The binder covered a largely hydrophobic surface on a pyrroline-5-carboxylate reductase family protein from Mycobacteriales, formed by helices, neighboring strands and the tail of the chain. The sequence shown may be just one domain of that protein.

Target: MTRIAIIGGGKIGEALISGLLQAGHAIRDLVVAEQYQPRAEELIAEYSIRVSTIADAAEGADVIVVAVKPNDVESALTELAKVDLDGDLEQLIVS

Starting antibody Fv: VH: EVQLVESGGGLVQPGGSLKLSCAASGFSLRFFFVHWVRQASGKGLEWVGRIMNSAKNYATAYAASMRGRLTISRDDSKNTAFLQMNSLKSDDTAMYYCVISFGFLAFQWGQGTLVTVSS VL: DIVMTQSPLSLSVTPGEPASISCRSSQSVREFLGLSLLEWYLQKPGQSPQPLIYLASIQASGVPDRFSGSGSGTDFTLKIIRVEAEDAGTYYCMQSSGYSHTFGQGTRLEIK

A model of the two together, with the target as the first chain:
């Protein structure tokens, strides 16, 4: 089972959630990091997806996908750097 | 606002060299892969190469059609990437675009800089 | 090298009607998490290309819902369910999974 953390719950992040579910990934293996509570509540209502902080989403993930706009990439990576990741940083950078 | 601005294009004779720049603003280029894509007038898009970020040791790849005539580099402290082109031929005449990607997601294209190789 | 072949190379569509563009690769496109590493771009007249679809089916930011992508393996399709005047331009598919990244030759969409 591949546990996937999706950093960012905007339009791109949601499209990725939908695409991964259609590709056969189980919803329980997905987590999205979204800071804006109204958006987090929309995603939970639609997908029953787990929503958390960047740090919590990344911890224990096998793959981390950064789905934010270019100007938000640095802040997302700064938060990810606070997490002790066993090899997950290589997957983040590829993604 | 996120922007990529290419510069350094112009008229050059066959056999000449040219160095193009791609300056990023509104974000830190250091996290992104940088691609170069060209388009001859009235023709389609052709990927010419890319450079990865520091986490991937700045690994480069080039289209076979360019046969060692290109060098892609970057200076993340200047938020800029470069395309050095040597031994230019008339069929290298094209608009050259830089494109950033994060992993496999292409986010932004520049406006392009025109290179004309003419005797 | 992976060759990307688009069809048709040109089409003319009445506003409000659908359009469909095919992209075929010479070998199977690589997957990331079960999604094909295939992108679609639109180049409007006088502009830089802009992303439409990535991973074969995921809309880029700001792309209207009337655009959708599908396919896997070697066969991919871009559909526009109700073409609008602003959709005019040249559409390109691109694979990013091989040693070299390659574009299809482009499909010119004209509005009647």
């Amino acid at each position: 089972m591949t546990r996937i953390a999706i950093i960012g719950g905007g339009k791109i992040g949601e499209a990725l959630i939908s695409g991964l579910l259609q590709a056969g990934h189980a919803i329980r293996d997905l987590v999205v990091a979204e800071q804006y509570q109204p958006r987090a509540e929309e995603l939970i209502a639609e997908y029953s997806i787990r929503v958390s902080t960047i740090a919590d989403a990344a911890e224990g993930a096998d793959v981390i996908v950064v789905a934010v706009k270019p100007n938000d990439v640095e802040s997302a990576l700064t938060e990810l750097a606070k997490v002790d990741l066993d090899g997950d940083l290589e997957q983040l950078i590829v993604s | 606002e996120v922007q990529l601005v290419e510069s350094g294009g112009g008229l050059v004779q066959p056999g000449g060299s040219l160095k193009l720049s791609c300056a990023a603003s509104g974000f830190s280029l250091r996290f992104f892969f940088v691609h170069w894509v060209r388009q001859a007038s009235g023709k389609g898009l052709e990927w010419v190469g890319r450079i990865m970020n520091s986490a991937k040791n700045y690994a480069t790849a080039y289209a076979a059609s360019m046969r060692g005539r290109l060098t892609i580099s970057r200076d993340d402290s200047k938020n800029t990437a470069f395309l050095q082109m040597n031994s230019l031929k008339s069929d290298d005449t094209a608009m050259y675009y830089c494109v950033i990607s994060f992993g496999f997601l292409a986010f932004q294209w520049g406006q392009g800089t025109l290179v004309t190789v003419s005797s | 090298d992976i060759v990307m072949t688009q069809s048709p190379l040109s089409l003319s569509v009445t506003p409000g009607e659908p359009a469909s563009i095919s992209c075929r690769s010479s070998q199977s496109v690589r997957e990331f998490l079960g999604l094909s590493l295939l992108e679609w771009y639109l180049q409007k007249p006088g502009q830089s290309p802009q992303p439409l679809i990535y991973l074969a089916s995921i809309q880029a930011s700001g792309v209207p819902d009337r655009f959708s992508g599908s396919g896997s393996g070697t066969d991919f399709t871009l559909k526009i369910i109700r073409v609008e005047a602003e959709d005019a331009g040249t559409y390109y598919c691109m694979q990013s999974s091989g040693y070299s990244h390659t574009f299809g030759q482009g499909t010119r969409l004209e509005i009647k």

Binder residues carry H: for the heavy chain or L: for the light chain, numbered sequentially along each rather than by an antibody scheme. Target residues have no prefix. All structures and binding changes here were computed, and none was observed experimentally.

At the start, heavy-chain phenylalanines covered P70, V73 and L77, and H:R30 formed a salt bridge with E74. The light chain lay over the helix bearing A15, L16 and L20 and the adjacent strands.

## Step 1: H:G103D and L:I58L

H:G103, in CDR-H3, only grazed the target's tail from I93 to S95, while L:I58, in CDR-L2, rested against A15 and L16. With H:G103D and L:I58L in place, the binder was predicted to outperform the starting design, and it became the running best.

The pose shifted, bringing H:F107 against I93 and parting H:I100 from P70 and H:F102 from L77. L:L58 kept the same helical partners. H:D103 landed near E90, where like charges should repel, so the new contacts did not readily explain the gain.

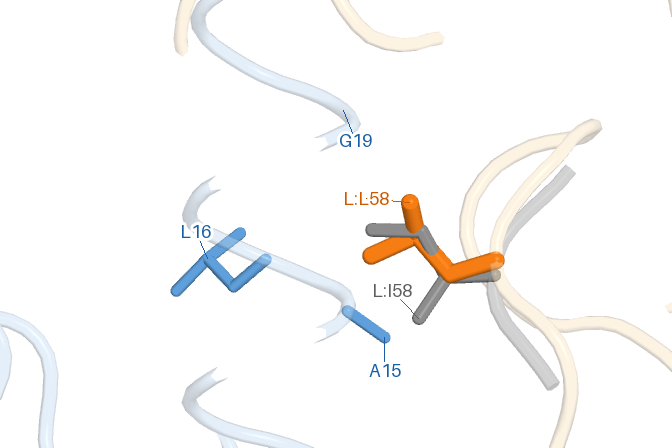
L:I58L beside A15, L16 and G19, with the old side chain in gray, the new one in orange and target residues in blue. Each close-up shows one of several predicted models, with close polar atoms joined by dashes; the discussion ignores those that don't recur across predictions.

## Step 2: H:S28T, H:F102S and H:F104L

H:S28 had no stable partner. In CDR-H3, H:F102 touched V66, V73, Q91 and I93, and H:F104 touched L92. The binder was altered by H:S28T, H:F102S and H:F104L. Its predicted grip tightened, and the replacements were carried forward.

H:T28 hydrogen-bonded to E74, H:S102 bonded to the backbone of Q91, and H:L104 lay against Q91 and L92. Nearby, H:D103 also gained a bond to the Q91 backbone, and H:Q108 one to S95. The edge of a strand offers unpaired backbone groups, and smaller side chains may have let the loop approach closely enough to use them, though no replacement was tested alone.

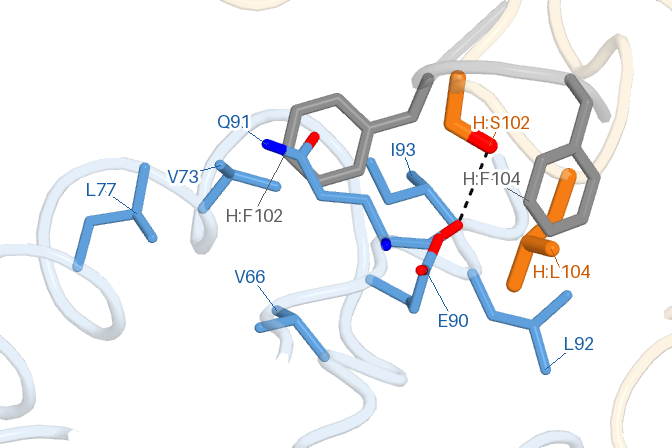
H:F102S and H:F104L with V66, V73, L77 and the stretch from E90 to I93.

## Step 3: H:F32G and L:H101V

H:F32, in CDR-H1, sat against V73 and I93, whereas L:H101, in CDR-L3, had no lasting target contact. The predicted effect of H:F32G with L:H101V was strongly unfavorable, and both were dropped.

Neither new residue engaged the target. The pose moved, breaking the salt bridge between H:R30 and E74 and separating H:F27 from P70 and H:F31 from V73. Glycine removes the whole side chain and loosens the backbone, so the lost ring was the likelier cause.

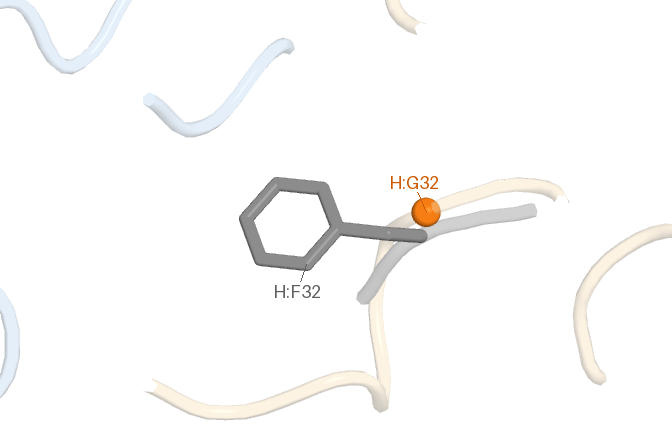
H:F32G, with the old binder laid onto the new pose and no target residue near enough to draw.

## Step 4: H:L105I, L:Q59R and L:G98E

H:L105 touched L92, while L:Q59 and L:G98 had no regular partners. With H:L105I, L:Q59R and L:G98E in place, the binder roughly matched the running best in predicted binding, and the running best stayed unchanged.

H:I105 still touched L92, as suits a swap between hydrophobic isomers, although the bond from H:Q108 to S95 disappeared. The new charges found no target partners, which probably explains their small effect.

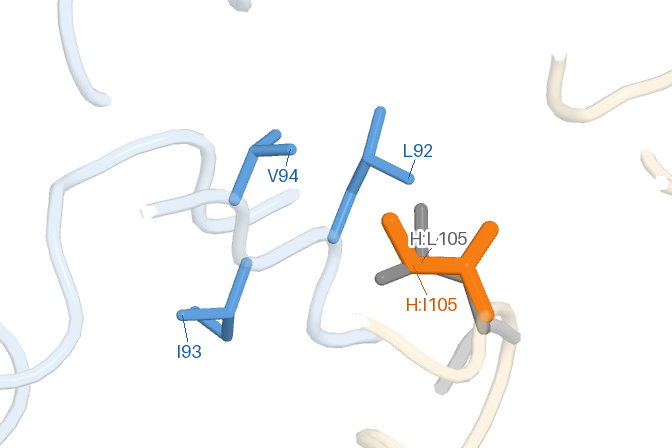
H:L105I beside L92, I93 and V94.

## Step 5: L:S36P, L:S97N and L:H101V

L:S36, in CDR-L1, and L:S97 and L:H101, in CDR-L3, all lacked persistent target contacts. After L:S36P, L:S97N and L:H101V, the modelled grip tightened, making this the running best.

The new residues made no persistent contacts either, leaving the gain unexplained. Proline restricts the backbone and might have steadied CDR-L1, but that was conjecture. The presence of L:H101V in an improved design did strengthen the suspicion against H:F32G in step 3.

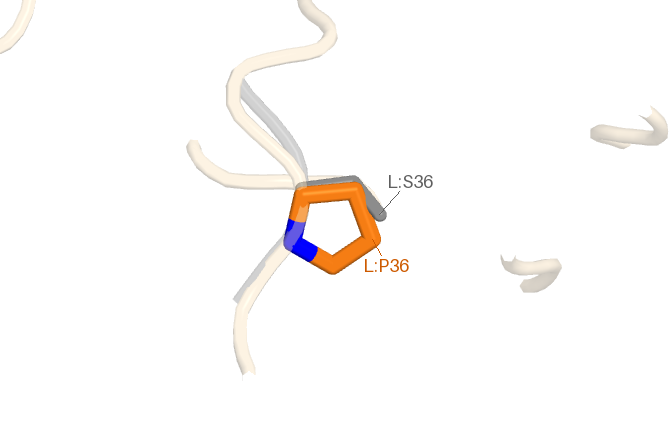
L:S36P, with no target residue close enough to be drawn.

## Step 6: H:F32G, H:L105I and L:Y99R

In the running best, H:F32 now lay between P70 and I93, and neither H:L105 nor L:Y99 held a target contact. Together, H:F32G, H:L105I and L:Y99R were computed to be unfavorable for binding and were not kept.

H:I105 reached L92, but H:G32 and L:R99 engaged nothing. H:V2 also left P70, and H:L104 left E90. Contact with L92 apparently could not make up for uncovering the hydrophobic patch beneath the ring.

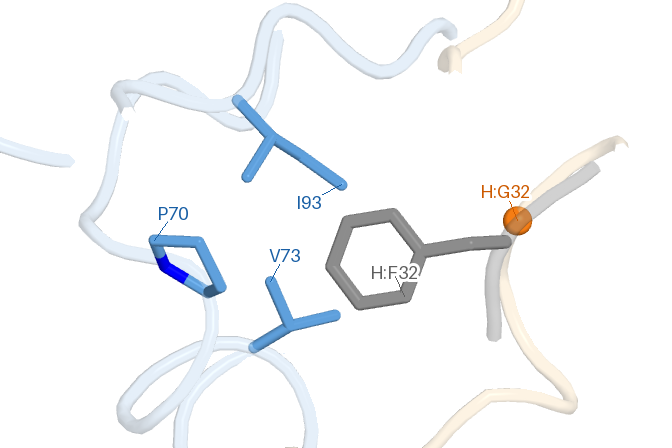
H:F32G with P70, V73 and I93.

## Step 7: H:F32L, L:L33F and L:S61W

H:F32 touched P70 and I93, and L:S61 skimmed K11 and S95. L:L33, in CDR-L1, nestled among I4, L20, H25 and V63, with a backbone hydrogen bond to H25. With H:F32L, L:L33F and L:S61W, the binder was predicted to fall far below the running best and was set aside.

H:L32 only brushed Q91 and I93. L:F33 kept I4 and V63 and reached T2, but lost L20 and H25, including the hydrogen bond, while L:W61 leaned on K11. Shape seemed to matter more than hydrophobicity alone, since leucine did not stand in for the ring at one site, nor a ring for leucine at the other.

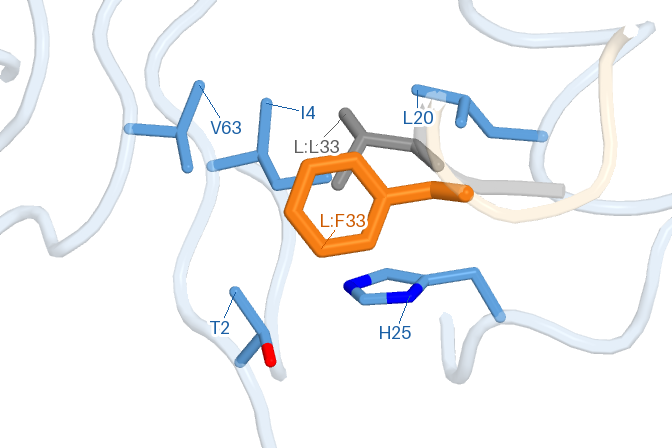
L:L33F among T2, I4, L20, H25 and V63.

## Step 8: H:F31H and L:L35F

H:F31 lay along a helix at V73, E74 and L77, and L:L35 covered G19 and L20. The binder received H:F31H and L:L35F. Its expected grip loosened, so neither was retained.

H:H31 kept its neighbors and added a hydrogen bond to E74, and L:F35 extended to L16. However, L:L33 lost its hold on H25, and L:Y54 lost V94. The bulkier ring may have nudged the light chain out of position, while histidine probably made a poorer cover for V73 and L77.

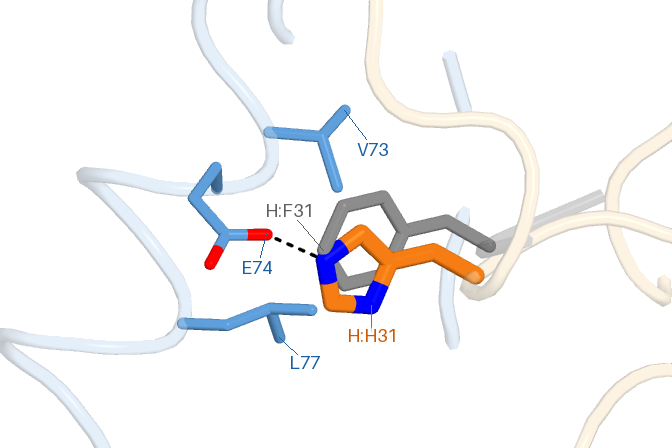
H:F31H against V73, E74 and L77.

## Step 9: H:G26I, H:F32K and H:D103S

H:G26 lightly touched N71, H:F32 bridged P70 and I93, and H:D103 bonded to the Q91 backbone while sitting near E90. The predicted effect of H:G26I, H:F32K and H:D103S was severely unfavorable, and the variant was discarded.

The binder could no longer be placed reliably, so no new contacts could be read. Putting a charged lysine on a hydrophobic patch was a plausible cause, but losing a flexible glycine or the aspartate could also have contributed.

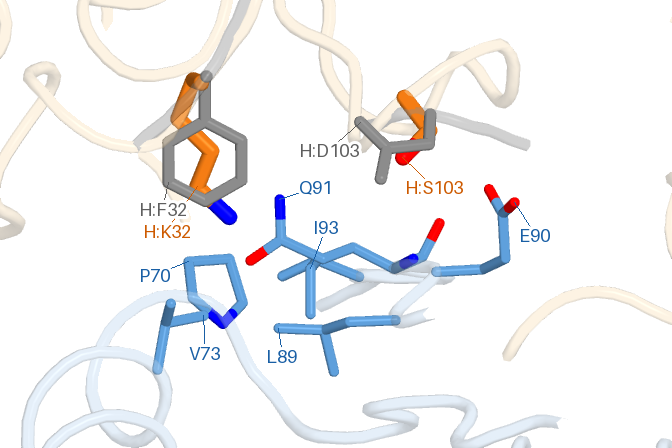
H:F32K and H:D103S laid onto the earlier design's pose, near P70, V73, L89, E90, Q91 and I93.

## Step 10: H:F31H, H:S102A and H:L104N

H:F31 covered V73, E74 and L77, and H:S102 hydrogen-bonded to the backbone of Q91 and I93. H:L104 lay along E90, Q91 and L92, pairing its backbone with that of Q91. Carrying H:F31H, H:S102A and H:L104N, the binder underperformed the running best in the prediction and was not adopted.

H:H31 again bonded to E74. H:A102 stayed against Q91 and I93 but, lacking a hydroxyl, lost its hydrogen bonds. H:N104 traded both the side-chain packing and the backbone pairing for a bond to E90. The new polar contacts probably did not repay the weaker hold on the strand.

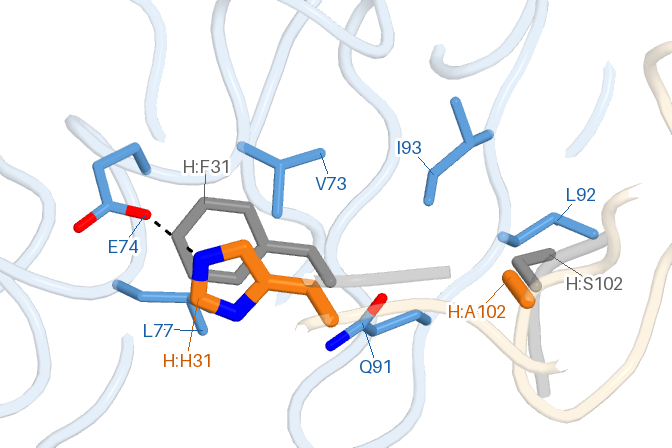
H:F31H and H:S102A with V73, E74, L77, Q91, L92 and I93.

## Step 11: H:L105I and L:G98E

Neither H:L105 nor L:G98 was in regular contact with the target. H:L105I and L:G98E left the modelled grip about as it was, and the running best stood.

H:I105 just reached V94, L:E98 found no partner, and the contacts of H:L104 with E90 and L:Y54 with V94 lapsed. As in step 4, these positions appeared peripheral enough to tolerate the replacements.

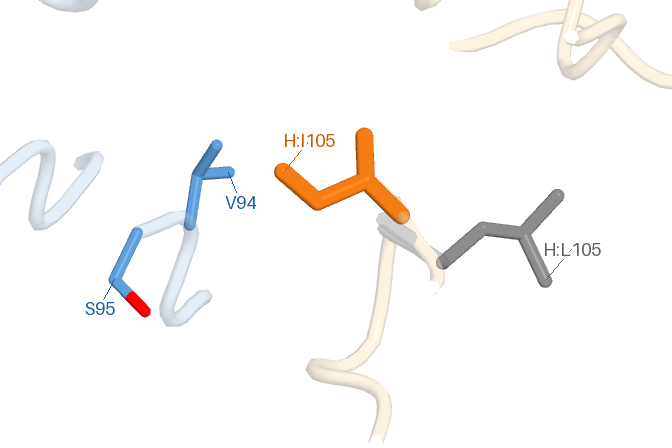
H:L105I near V94 and S95.

## Step 12: H:T28N and L:L35S

H:T28 by now only brushed E74, while L:L35 rested on G19 and L20. H:T28N with L:L35S was predicted to be highly unfavorable for binding, and neither went forward.

No dependable pose emerged. Because glycine has no side chain, G19 leaves a flat patch on the helix that leucine can cover and a small, polar serine hardly can. That made L:L35S the stronger suspect, although H:T28N could not be excluded.

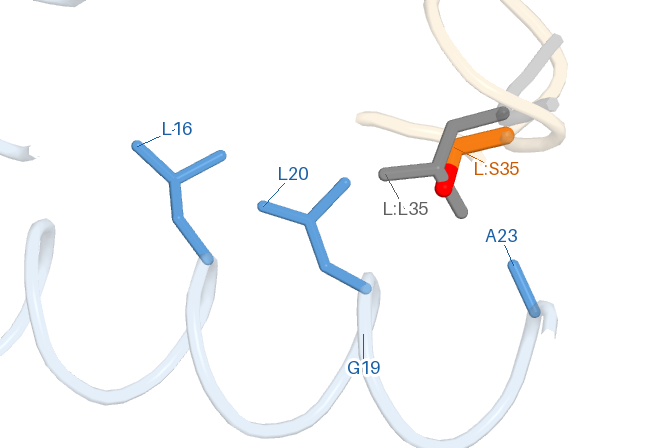
L:L35S with L16, G19, L20 and A23.

## Step 13: H:F31Y and H:F32Y

H:F31 contacted V73, E74 and L77, and its neighbor H:F32 contacted P70 and I93. With H:F31Y and H:F32Y in place, the binder was expected to underperform the running best, which was kept.

H:Y31 bonded to E74 but lost V73, and H:Y32 held I93 but lost P70, as did H:V2. Tyrosine adds only a hydroxyl, yet that group needs room and is costly to strip of water, which may have made it awkward on this hydrophobic surface.

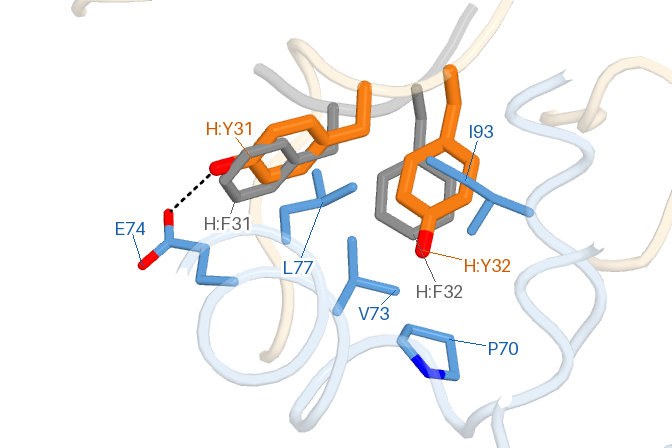
H:F31Y and H:F32Y with P70, V73, E74, L77 and I93.

## Step 14: H:F32L, H:L104F and H:L105I

H:F32 spanned P70 and I93, H:L104 followed the strand from E90 to L92, and H:L105 had no firm partner. The binder was altered by H:F32L, H:L104F and H:L105I. Its predicted grip loosened greatly, and the replacements were rejected.

H:L32 again made only glancing contact, and H:I105 touched L92. H:F104 retained just E90, and both it and H:D103 lost their bonds to the Q91 backbone. Since H:L105I had appeared in neutral variants, the likelier causes were the missing ring at H:32 and a ring at H:104 that disturbed the pairing with the strand.

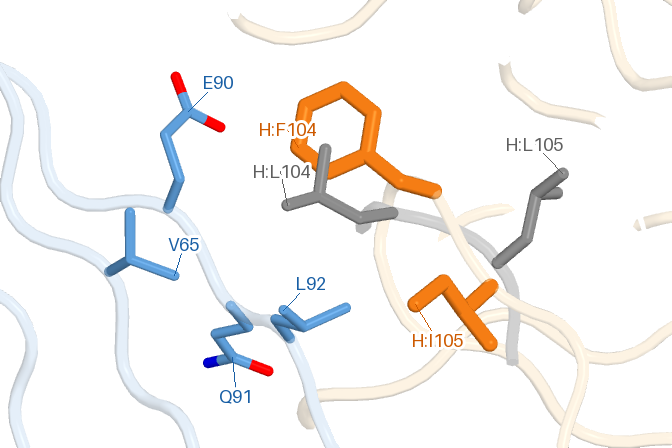
H:L104F and H:L105I beside V65, E90, Q91 and L92.

## Step 15: H:F31Y, H:L104I and L:L58I

H:F31 lay on V73, E74 and L77, H:L104 on E90, Q91 and L92, and L:L58 on A15 and L16. The computed effect of H:F31Y, H:L104I and L:L58I was unfavorable, leaving the running best in place.

H:Y31 kept its neighbors and added hydrogen bonds involving E74 and Q91. H:I104 kept its side-chain contacts but lost the backbone pairing with Q91, and L:I58 lost L16. Isoleucine branches closer to the backbone than leucine, which may have spoiled the fit at either site.

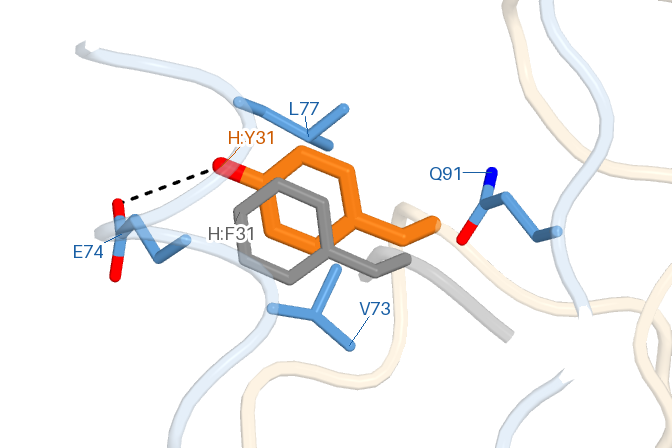
H:F31Y with V73, E74, L77 and Q91.

## What the target wants from a binder

The overall best design came from step 5 and was predicted to bind far better than the start, with a confidently modelled interface. It carried H:S28T, H:F102S, H:G103D, H:F104L, L:S36P, L:I58L, L:S97N and L:H101V.

Its sequence: VH: EVQLVESGGGLVQPGGSLKLSCAASGFTLRFFFVHWVRQASGKGLEWVGRIMNSAKNYATAYAASMRGRLTISRDDSKNTAFLQMNSLKSDDTAMYYCVISSDLLAFQWGQGTLVTVSS VL: DIVMTQSPLSLSVTPGEPASISCRSSQSVREFLGLPLLEWYLQKPGQSPQPLIYLASLQASGVPDRFSGSGSGTDFTLKIIRVEAEDAGTYYCMQSNGYSVTFGQGTRLEIK

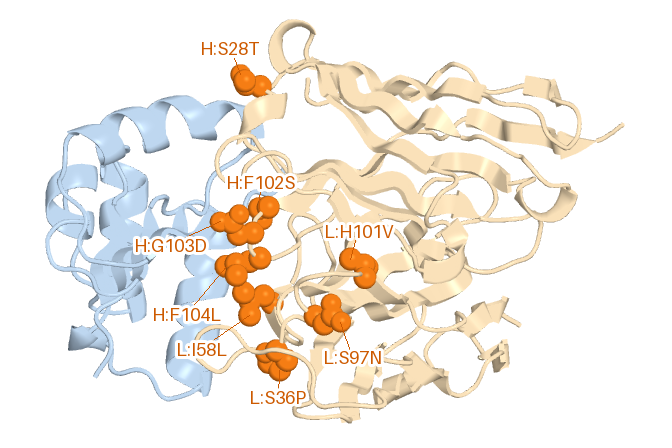
The whole final complex, with the target in pale blue, the binder in pale orange and side chains that differ from the start as orange spheres.

Because replacements always came in groups, each positional preference remains an inference. In CDR-H1, the predictions favored phenylalanine at H:31 over V73 and L77, phenylalanine at H:32 between P70 and I93, and keeping the H:R30 salt bridge to E74. In CDR-H3, they favored a loop bonded to the target's backbone around Q91 and I93, with a small hydroxyl-bearing serine at H:102 and leucine at H:104, supported by H:D103 and H:Q108. In the light chain, they favored leucines at L:33 among I4, L20, H25 and V63, at L:35 over G19 and L20, and at L:58 against A15 and L16.

The predictions argued against shrinking or charging H:32, making either of those CDR-H1 rings more polar, and swapping the leucines at H:104, L:33, L:35 and L:58 for the bulkier, differently branched or polar residues tried. Added hydrogen bonds from H:31 to E74 never accompanied a predicted gain. What they favored throughout was closely fitted hydrophobic side chains alongside intact hydrogen bonds to the target's strand.